Improving a minibinder against a pearl oyster protein

The target is a VWFA domain-containing protein from Pinctada imbricata, or possibly one domain of it.

Target sequence: MIDSSSSSCEGKAFNKQLEFCKTVLKEAYIDAGYIRVGLLTYNDRSKIEFHLNKHSTKSDLFAAMDQLNCTSGLTNMADALSAVRTAMFIPENGDRPDASNIAVLITDGLSNVKDGRTILEADLTRKENIQIYTIGIGVPFLKEMRNIASKPLWRFLYDVSNVEELIQLGPHIYETICKR

Starting binder: DDDDAWLRRRRENRSENARLLWEVLLRIFSGDDDGGRLERIDVVILLSALTEEGKKEQRRRRRRRR

Predicted complex (target, then binder):
Amino acid sequence: MIDSSSSSCEGKAFNKQLEFCKTVLKEAYIDAGYIRVGLLTYNDRSKIEFHLNKHSTKSDLFAAMDQLNCTSGLTNMADALSAVRTAMFIPENGDRPDASNIAVLITDGLSNVKDGRTILEADLTRKENIQIYTIGIGVPFLKEMRNIASKPLWRFLYDVSNVEELIQLGPHIYETICKR
Amino acid sequence: DDDDAWLRRRRENRSENARLLWEVLLRIFSGDDDGGRLERIDVVILLSALTEEGKKEQRRRRRRRR
């Protein structure tokens, strides 16, 4: 059996996660200033790709997302959560005191095993009034996502089969919600 | 315990989960719910990143279930 992958950044999971994010953000009120978006990628370590105050238009945001590169390694969610809490949701990097703080963690369940630090970092993050949504795409287990997501889980934890289904479903949902 | 039962139900209904996820995300990112109230939201997206895997994808020897 041959895996259908053909190149490094087409590792499918990353490119499709990125496509899903852009599909979601297509409807975001970014240019009007209601929504600010920061983005962080992670493997063994986290990398802040851009802060909340970096891109004020959807066009600039999507251009920056198109420049993201995939990387190999393990999934270090604790480092990512720590960076979100200590370096991204701070005023000097674009956090607004009158805005709700939301972190959306997307994972394809690659692997992560020793996560005592992850539980701590998630707890610290939630205690700082940062709501954490976890989205698992084809993940084998929900334990990690449950440990990270905000409560109640029915609101903040989502387990979906594959990202392709999500991408194709968006237009239908938009028409249903926005039909008038 | 209650979480475990709910999680089992959610895993059994993955297609419905996709619809529910889209509905919540559209509410968050669109902001405008025709109710006339928009909220300011600071969102950080955390993505797992992979690189240079093209050369390693073939390692995926999962080609056999090993």

All structures and binding outcomes here come from computer prediction, not measurement.

Step 1. Problem: In what direction, if any, would lysine in place of binder Glu39 and phenylalanine in place of Glu52 move predicted binding? Solution: Neither way; the starting design remains the template. Loop position 39 only grazes target Tyr34 and Ser100 with either charge, and neither residue at 52, in the third helix, makes steady contact.

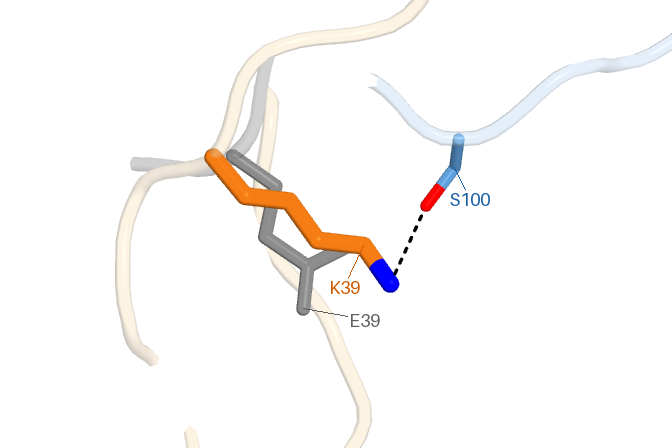
Lysine in place of Glu39 near target Ser100, with the old side chain gray, the new orange and the target blue. Each close-up shows one of several predicted models, with close polar atoms joined by dashes; a bond that most other predictions lack is treated as absent in the text.

Step 2. Problem: Does the binder lose predicted affinity with valine in place of Leu46 and tryptophan in place of Arg62? Solution: No, it gains, and this becomes the template. On the binder's strand, valine gives up target Leu40, Ala80, Val84 and Ala103 but keeps its backbone hydrogen bonds. In the third helix, where arginine had no steady partner, tryptophan rests against target Leu110 and Phe141. That new hydrophobic contact may outweigh the loss.

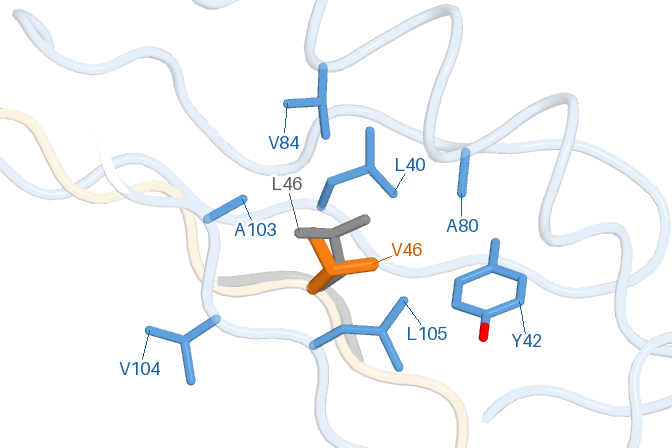
Valine in place of Leu46, with target Leu40, Tyr42, Val84 and Leu105.

Step 3. Problem: What do methionine in place of binder Phe29 and asparagine in place of Ile45 do to modelled binding? Solution: They impair it severely, so the template stays. In the second helix, methionine keeps the ring's contacts with target Val24, Leu25 and Ala28. On the strand, asparagine loses isoleucine's packing against target Val37 and Leu39; a polar amide probably suits these greasy neighbors poorly.

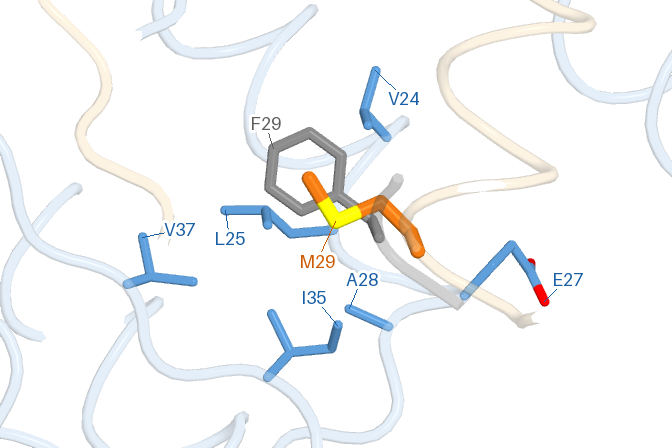
Methionine in place of Phe29, with target Val24, Leu25 and Ala28.

Step 4. Problem: Could tyrosine in place of binder Trp22 and isoleucine in place of Asp42 tighten the predicted hold? Solution: No, it is far looser, and both swaps are dropped. Trp22, in the second helix, spans target Phe20, Val24, Leu166 and Ile173, while strand residue Asp42 forms a salt bridge with target Arg96. A smaller ring or a lost charge could each be costly, but the variant cannot be placed reliably enough to tell.

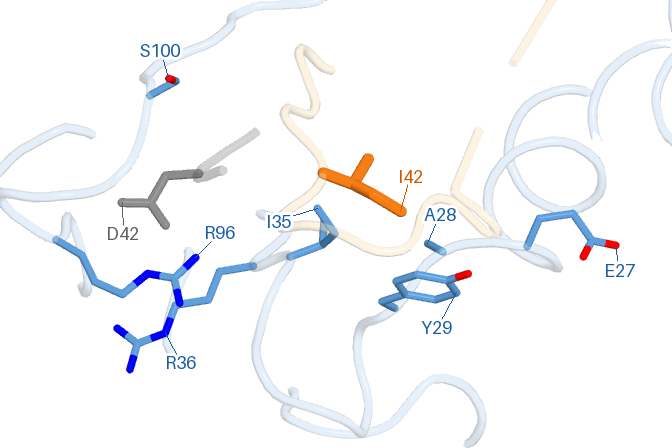
Isoleucine in place of Asp42, overlaid on the earlier pose, with target Arg36, Arg96 and Ser100.

Step 5. Problem: Is computed binding diminished with histidine in place of binder Arg11 and phenylalanine in place of Trp62? Solution: Yes, and the template stands. In the first helix, a salt bridge to target Asp159 becomes a hydrogen bond. The smaller ring at 62 leaves target Leu110 and Phe141 for Leu74. Either change could explain the decline.

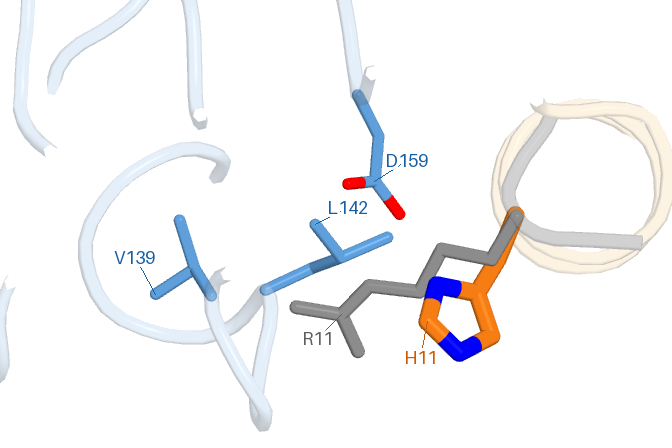
Histidine in place of Arg11, the old binder overlaid on the new pose, with target Leu142 and Asp159.

Step 6. Problem: What is the expected outcome of arginine in place of binder Ala18, threonine in place of Ser30 and aspartate in place of Glu52? Solution: Probably improved binding, and all three enter the template. The old residues only brushed the target. In the second helix, arginine now lies along target Leu166 and Leu169 and pairs with Glu165, while threonine meets target Tyr29. The shorter acid at 52 hydrogen-bonds to the backbone of target Lys12 and Ala13. Any of these may contribute.

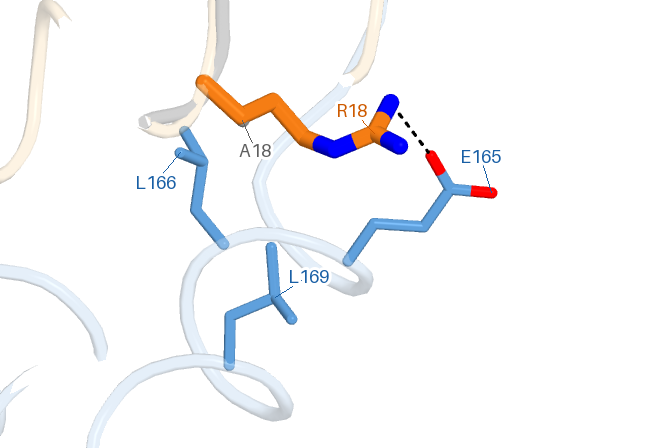
Arginine in place of Ala18, with target Glu165, Leu166 and Leu169.

Step 7. Problem: Which way would serine in place of binder Thr51 and arginine in place of Lys55 move predicted binding? Solution: Upward, giving a new template. Serine, in the loop after the strand, keeps a backbone bond to target Thr71 and adds contact with Cys70. Arginine, in the third helix, keeps the salt bridge to target Asp108 and also reaches Ala13. Together they seem to seat this region more snugly.

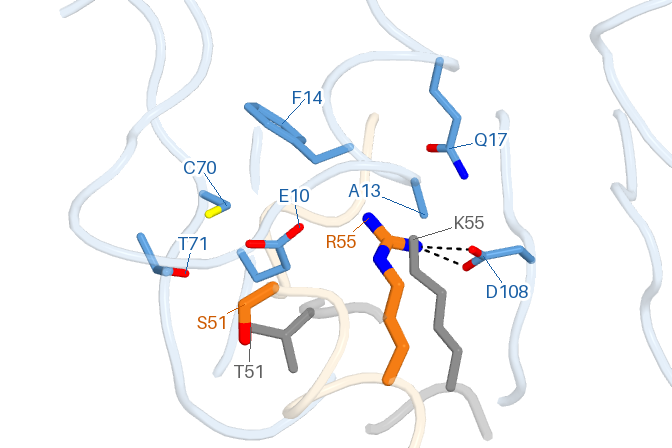
Serine in place of Thr51 and arginine in place of Lys55, with target Ala13, Cys70, Thr71 and Asp108.

Step 8. Problem: Do alanine in place of binder Leu20 and proline in place of Ser48 cost predicted affinity? Solution: Yes, so neither is kept. Position 20, in the second helix, hardly meets target Tyr158 either way. Proline still touches target Tyr42, but its rigid ring may strain the strand's end: nearby binder Leu47 and Leu50 lose target Leu18 and Leu74, respectively.

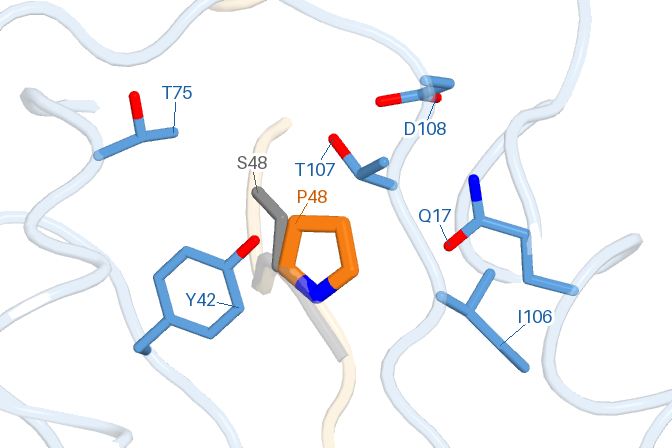
Proline in place of Ser48, with target Gln17, Tyr42 and Ile106.

Step 9. Problem: How do alanine in place of binder Arg19 and proline in place of Thr30 affect modelled binding? Solution: They weaken it greatly, and the template is retained. Alanine mostly loses arginine's contact with target Ile177. Proline trades packing on target Tyr29 for a backbone bond and may distort the second helix's end, since binder Phe29 loses its own bond to that tyrosine and its contact with target Val37.

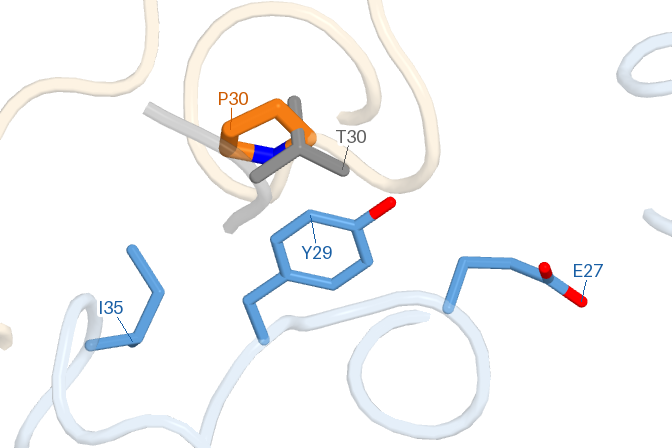
Proline in place of Thr30, with target Glu27, Tyr29 and Ile35.

Step 10. Problem: Could threonine in place of binder Ser51 and glutamate in place of Asp52 give a tighter predicted hold? Solution: No, a looser one, so these reversals are discarded. Threonine keeps serine's contacts and adds target Ser8, but glutamate loses the hydrogen bonds to target Glu10, Lys12 and Ala13. With the charge unchanged, aspartate's shorter length appears to matter.

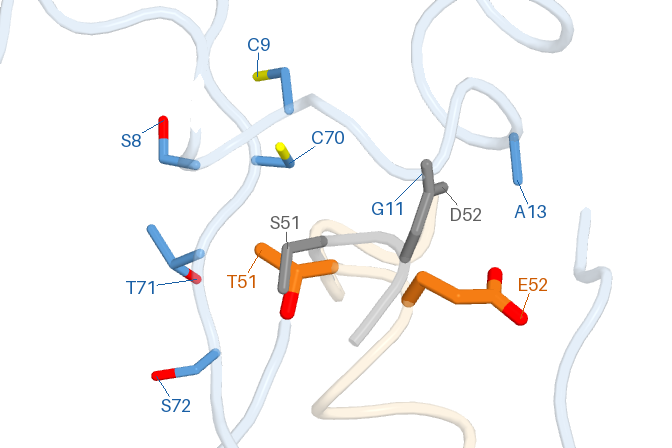
Threonine in place of Ser51 and glutamate in place of Asp52, with target Gly11, Ala13, Cys70 and Thr71.

Step 11. Problem: Is computed binding diminished with lysine in place of binder Arg10 and tyrosine in place of Asp52? Solution: Yes, sharply, and the template is unchanged. In the first helix, lysine fails to reproduce the hydrogen bonds from arginine's broad tip to the backbone of target Trp154 and Leu157. Bulky tyrosine touches target Gly11 but loses aspartate's hydrogen bonds. Both losses may count.

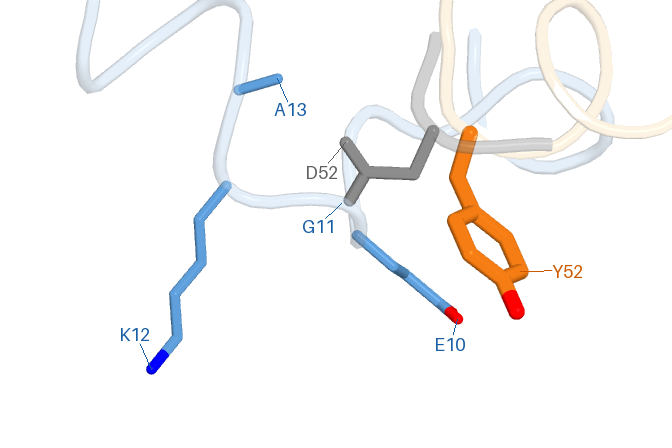
Tyrosine in place of Asp52, with target Glu10, Gly11, Lys12 and Ala13.

Step 12. Problem: What is expected from leucine in place of binder Phe29 and glutamate in place of Ile45? Solution: Probably much weaker binding, so both are set aside. Leucine keeps most of the ring's contacts but misses target Val37. Glutamate leaves target Leu25 and Val37 for Leu39, bringing a charge into hydrophobic surroundings. As in step 3, a polar residue at 45 is the likelier cause.

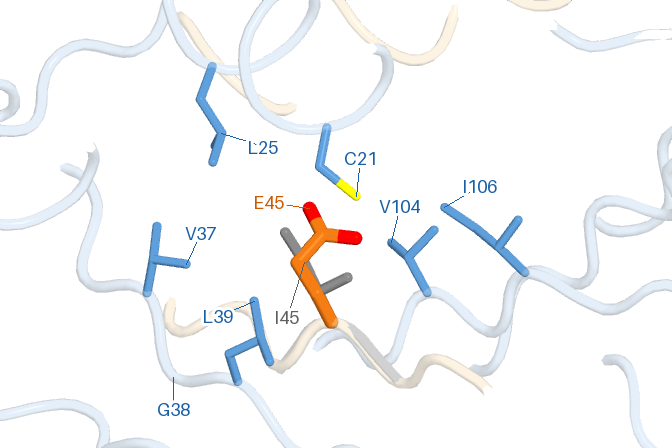
Glutamate in place of Ile45, with target Leu25, Val37 and Leu39.

Step 13. Problem: In what direction would alanine in place of binder Val24 and phenylalanine in place of Ile41 shift predicted binding? Solution: It stays put, as does the template. In the second helix, alanine loses target Tyr133 but keeps Tyr158. At the strand's start, phenylalanine preserves the backbone bonds and the packing on target Ile35 and Ile102, suggesting room for a larger hydrophobic group.

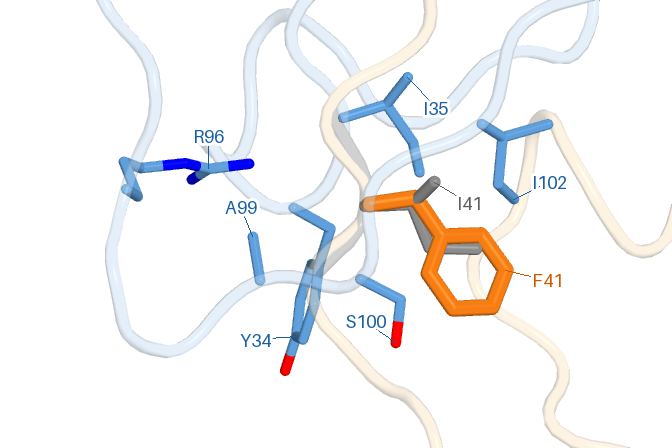
Phenylalanine in place of Ile41, with target Ile35, Ser100 and Ile102.

Step 14. Problem: Is predicted affinity lost with phenylalanine in place of binder Trp6 and lysine in place of Ser48? Solution: Yes, a great deal, and neither swap is adopted. In the first helix, the smaller ring loses target Leu157. Lysine adds contacts with target Thr75 and Thr107, yet binder Leu47 loses target Cys21, and binder Ala49 its bond to target Thr71. The long, charged side chain may crowd the strand's end.

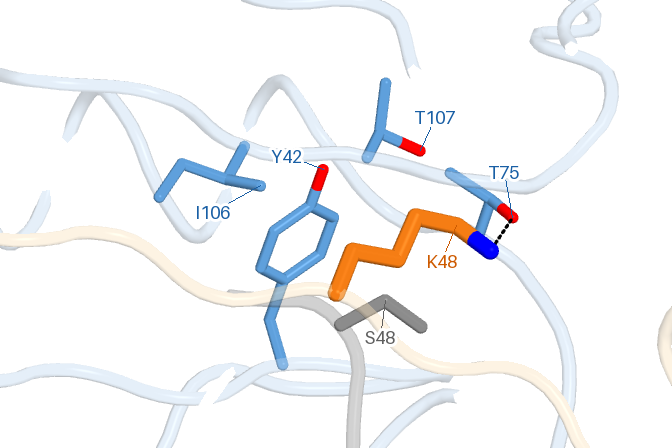
Lysine in place of Ser48, with target Tyr42, Thr75, Ile106 and Thr107.

Step 15. Problem: What do lysine in place of binder Glu23 and lysine in place of Glu39 do to modelled binding? Solution: They leave it about the same, and the template carries on. Position 23, in the second helix, loses target Ile177, while 39 remains peripheral. Neither acid had a salt bridge, which may explain the tolerance for reversed charge.

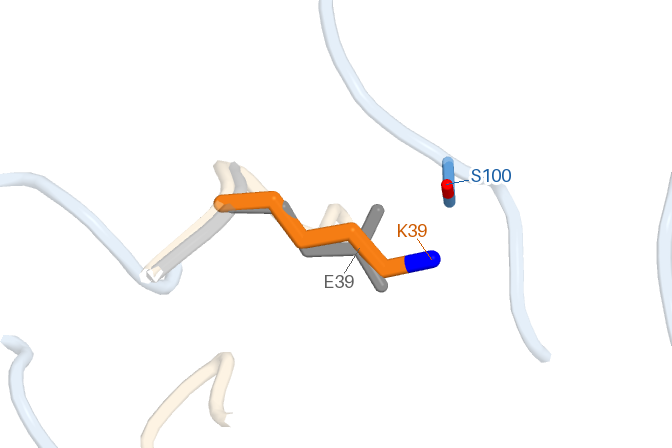
Lysine in place of Glu39, with target Ser100.

Step 16. Problem: Could isoleucine in place of binder Leu7, isoleucine in place of Arg10 and glutamine in place of Asp52 tighten the predicted hold? Solution: No, it loosens greatly, and the template stays. In the first helix, Ile7 adds target Arg146 and Leu153, but Ile10 cannot supply arginine's hydrogen bonds. Glutamine finds no steady partner. As in step 11, losing the polar anchors at 10 and 52 together seems costly.

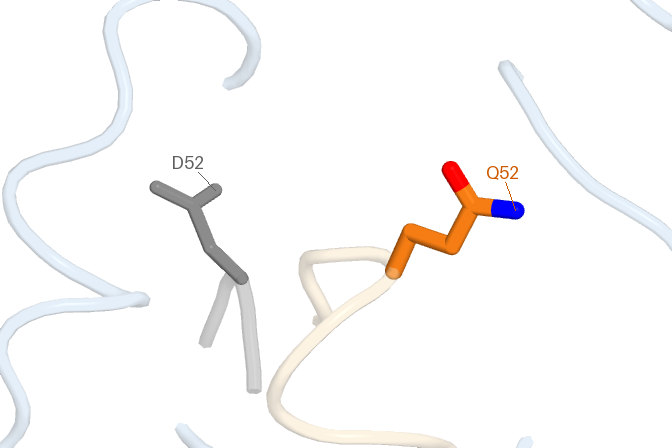
Glutamine in place of Asp52, the old binder overlaid on the new pose, with no target residue close enough to draw.

Step 17. Problem: Is computed binding diminished with tyrosine in place of binder Leu20, glycine in place of Phe29 and serine in place of Arg66? Solution: Yes, so none is kept. Tyrosine gains packing against target Tyr158, and terminal position 66 has no steady contact either way. Glycine abandons target Val24, Leu25, Ala28 and Val37, the probable cost. The drop is smaller than in steps 3 and 12, which again points to Ile45 in those steps.

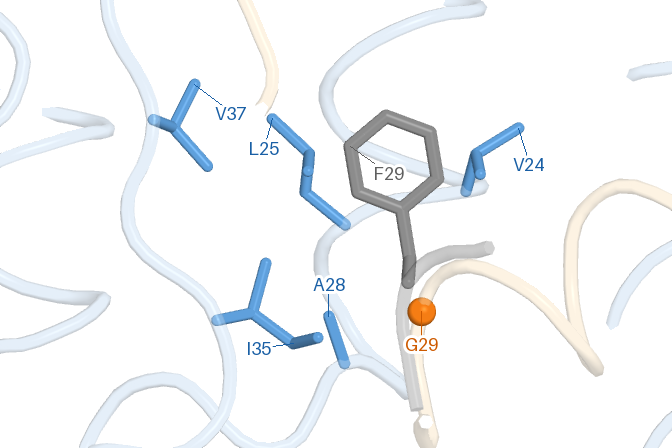
Glycine in place of Phe29, with target Val24, Leu25, Ala28 and Val37.

The best design is the template from step 7, carrying the swaps from steps 2, 6 and 7. It is predicted to bind far better than the start, with a confidently modelled interface.

Final binder: DDDDAWLRRRRENRSENRRLLWEVLLRIFTGDDDGGRLERIDVVIVLSALSDEGRKEQRRRWRRRR

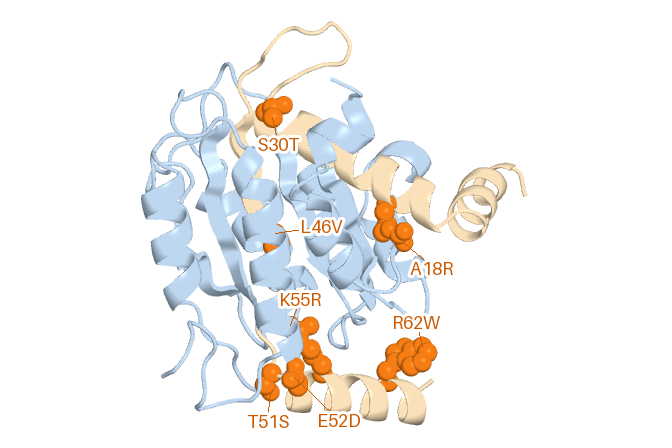
The final complex, with the target pale blue, the binder pale orange and the side chains that differ from the start as orange spheres.

The predictions favor a binder whose strand, residues 41 to 48, pairs with target backbone on both sides, with hydrophobic Ile45, acidic Asp42 and small Ser48. Around it, they favor large aromatics at binder positions 6, 22, 29 and 62, and arginines at 10 for target backbone, 11 for target Asp159, 18 for target Glu165 and 55 for target Asp108. Short, polar Ser51 and Asp52 suit the target's loops. Because the swaps came in groups, these individual preferences are inferences.

Binder positions 23 and 39 appear to tolerate reversed charge, and 41 a larger ring. The predictions argue against polar residues at 45, proline at 30 or 48, lysine at 48, longer side chains at 52 and smaller replacements for the aromatic anchors.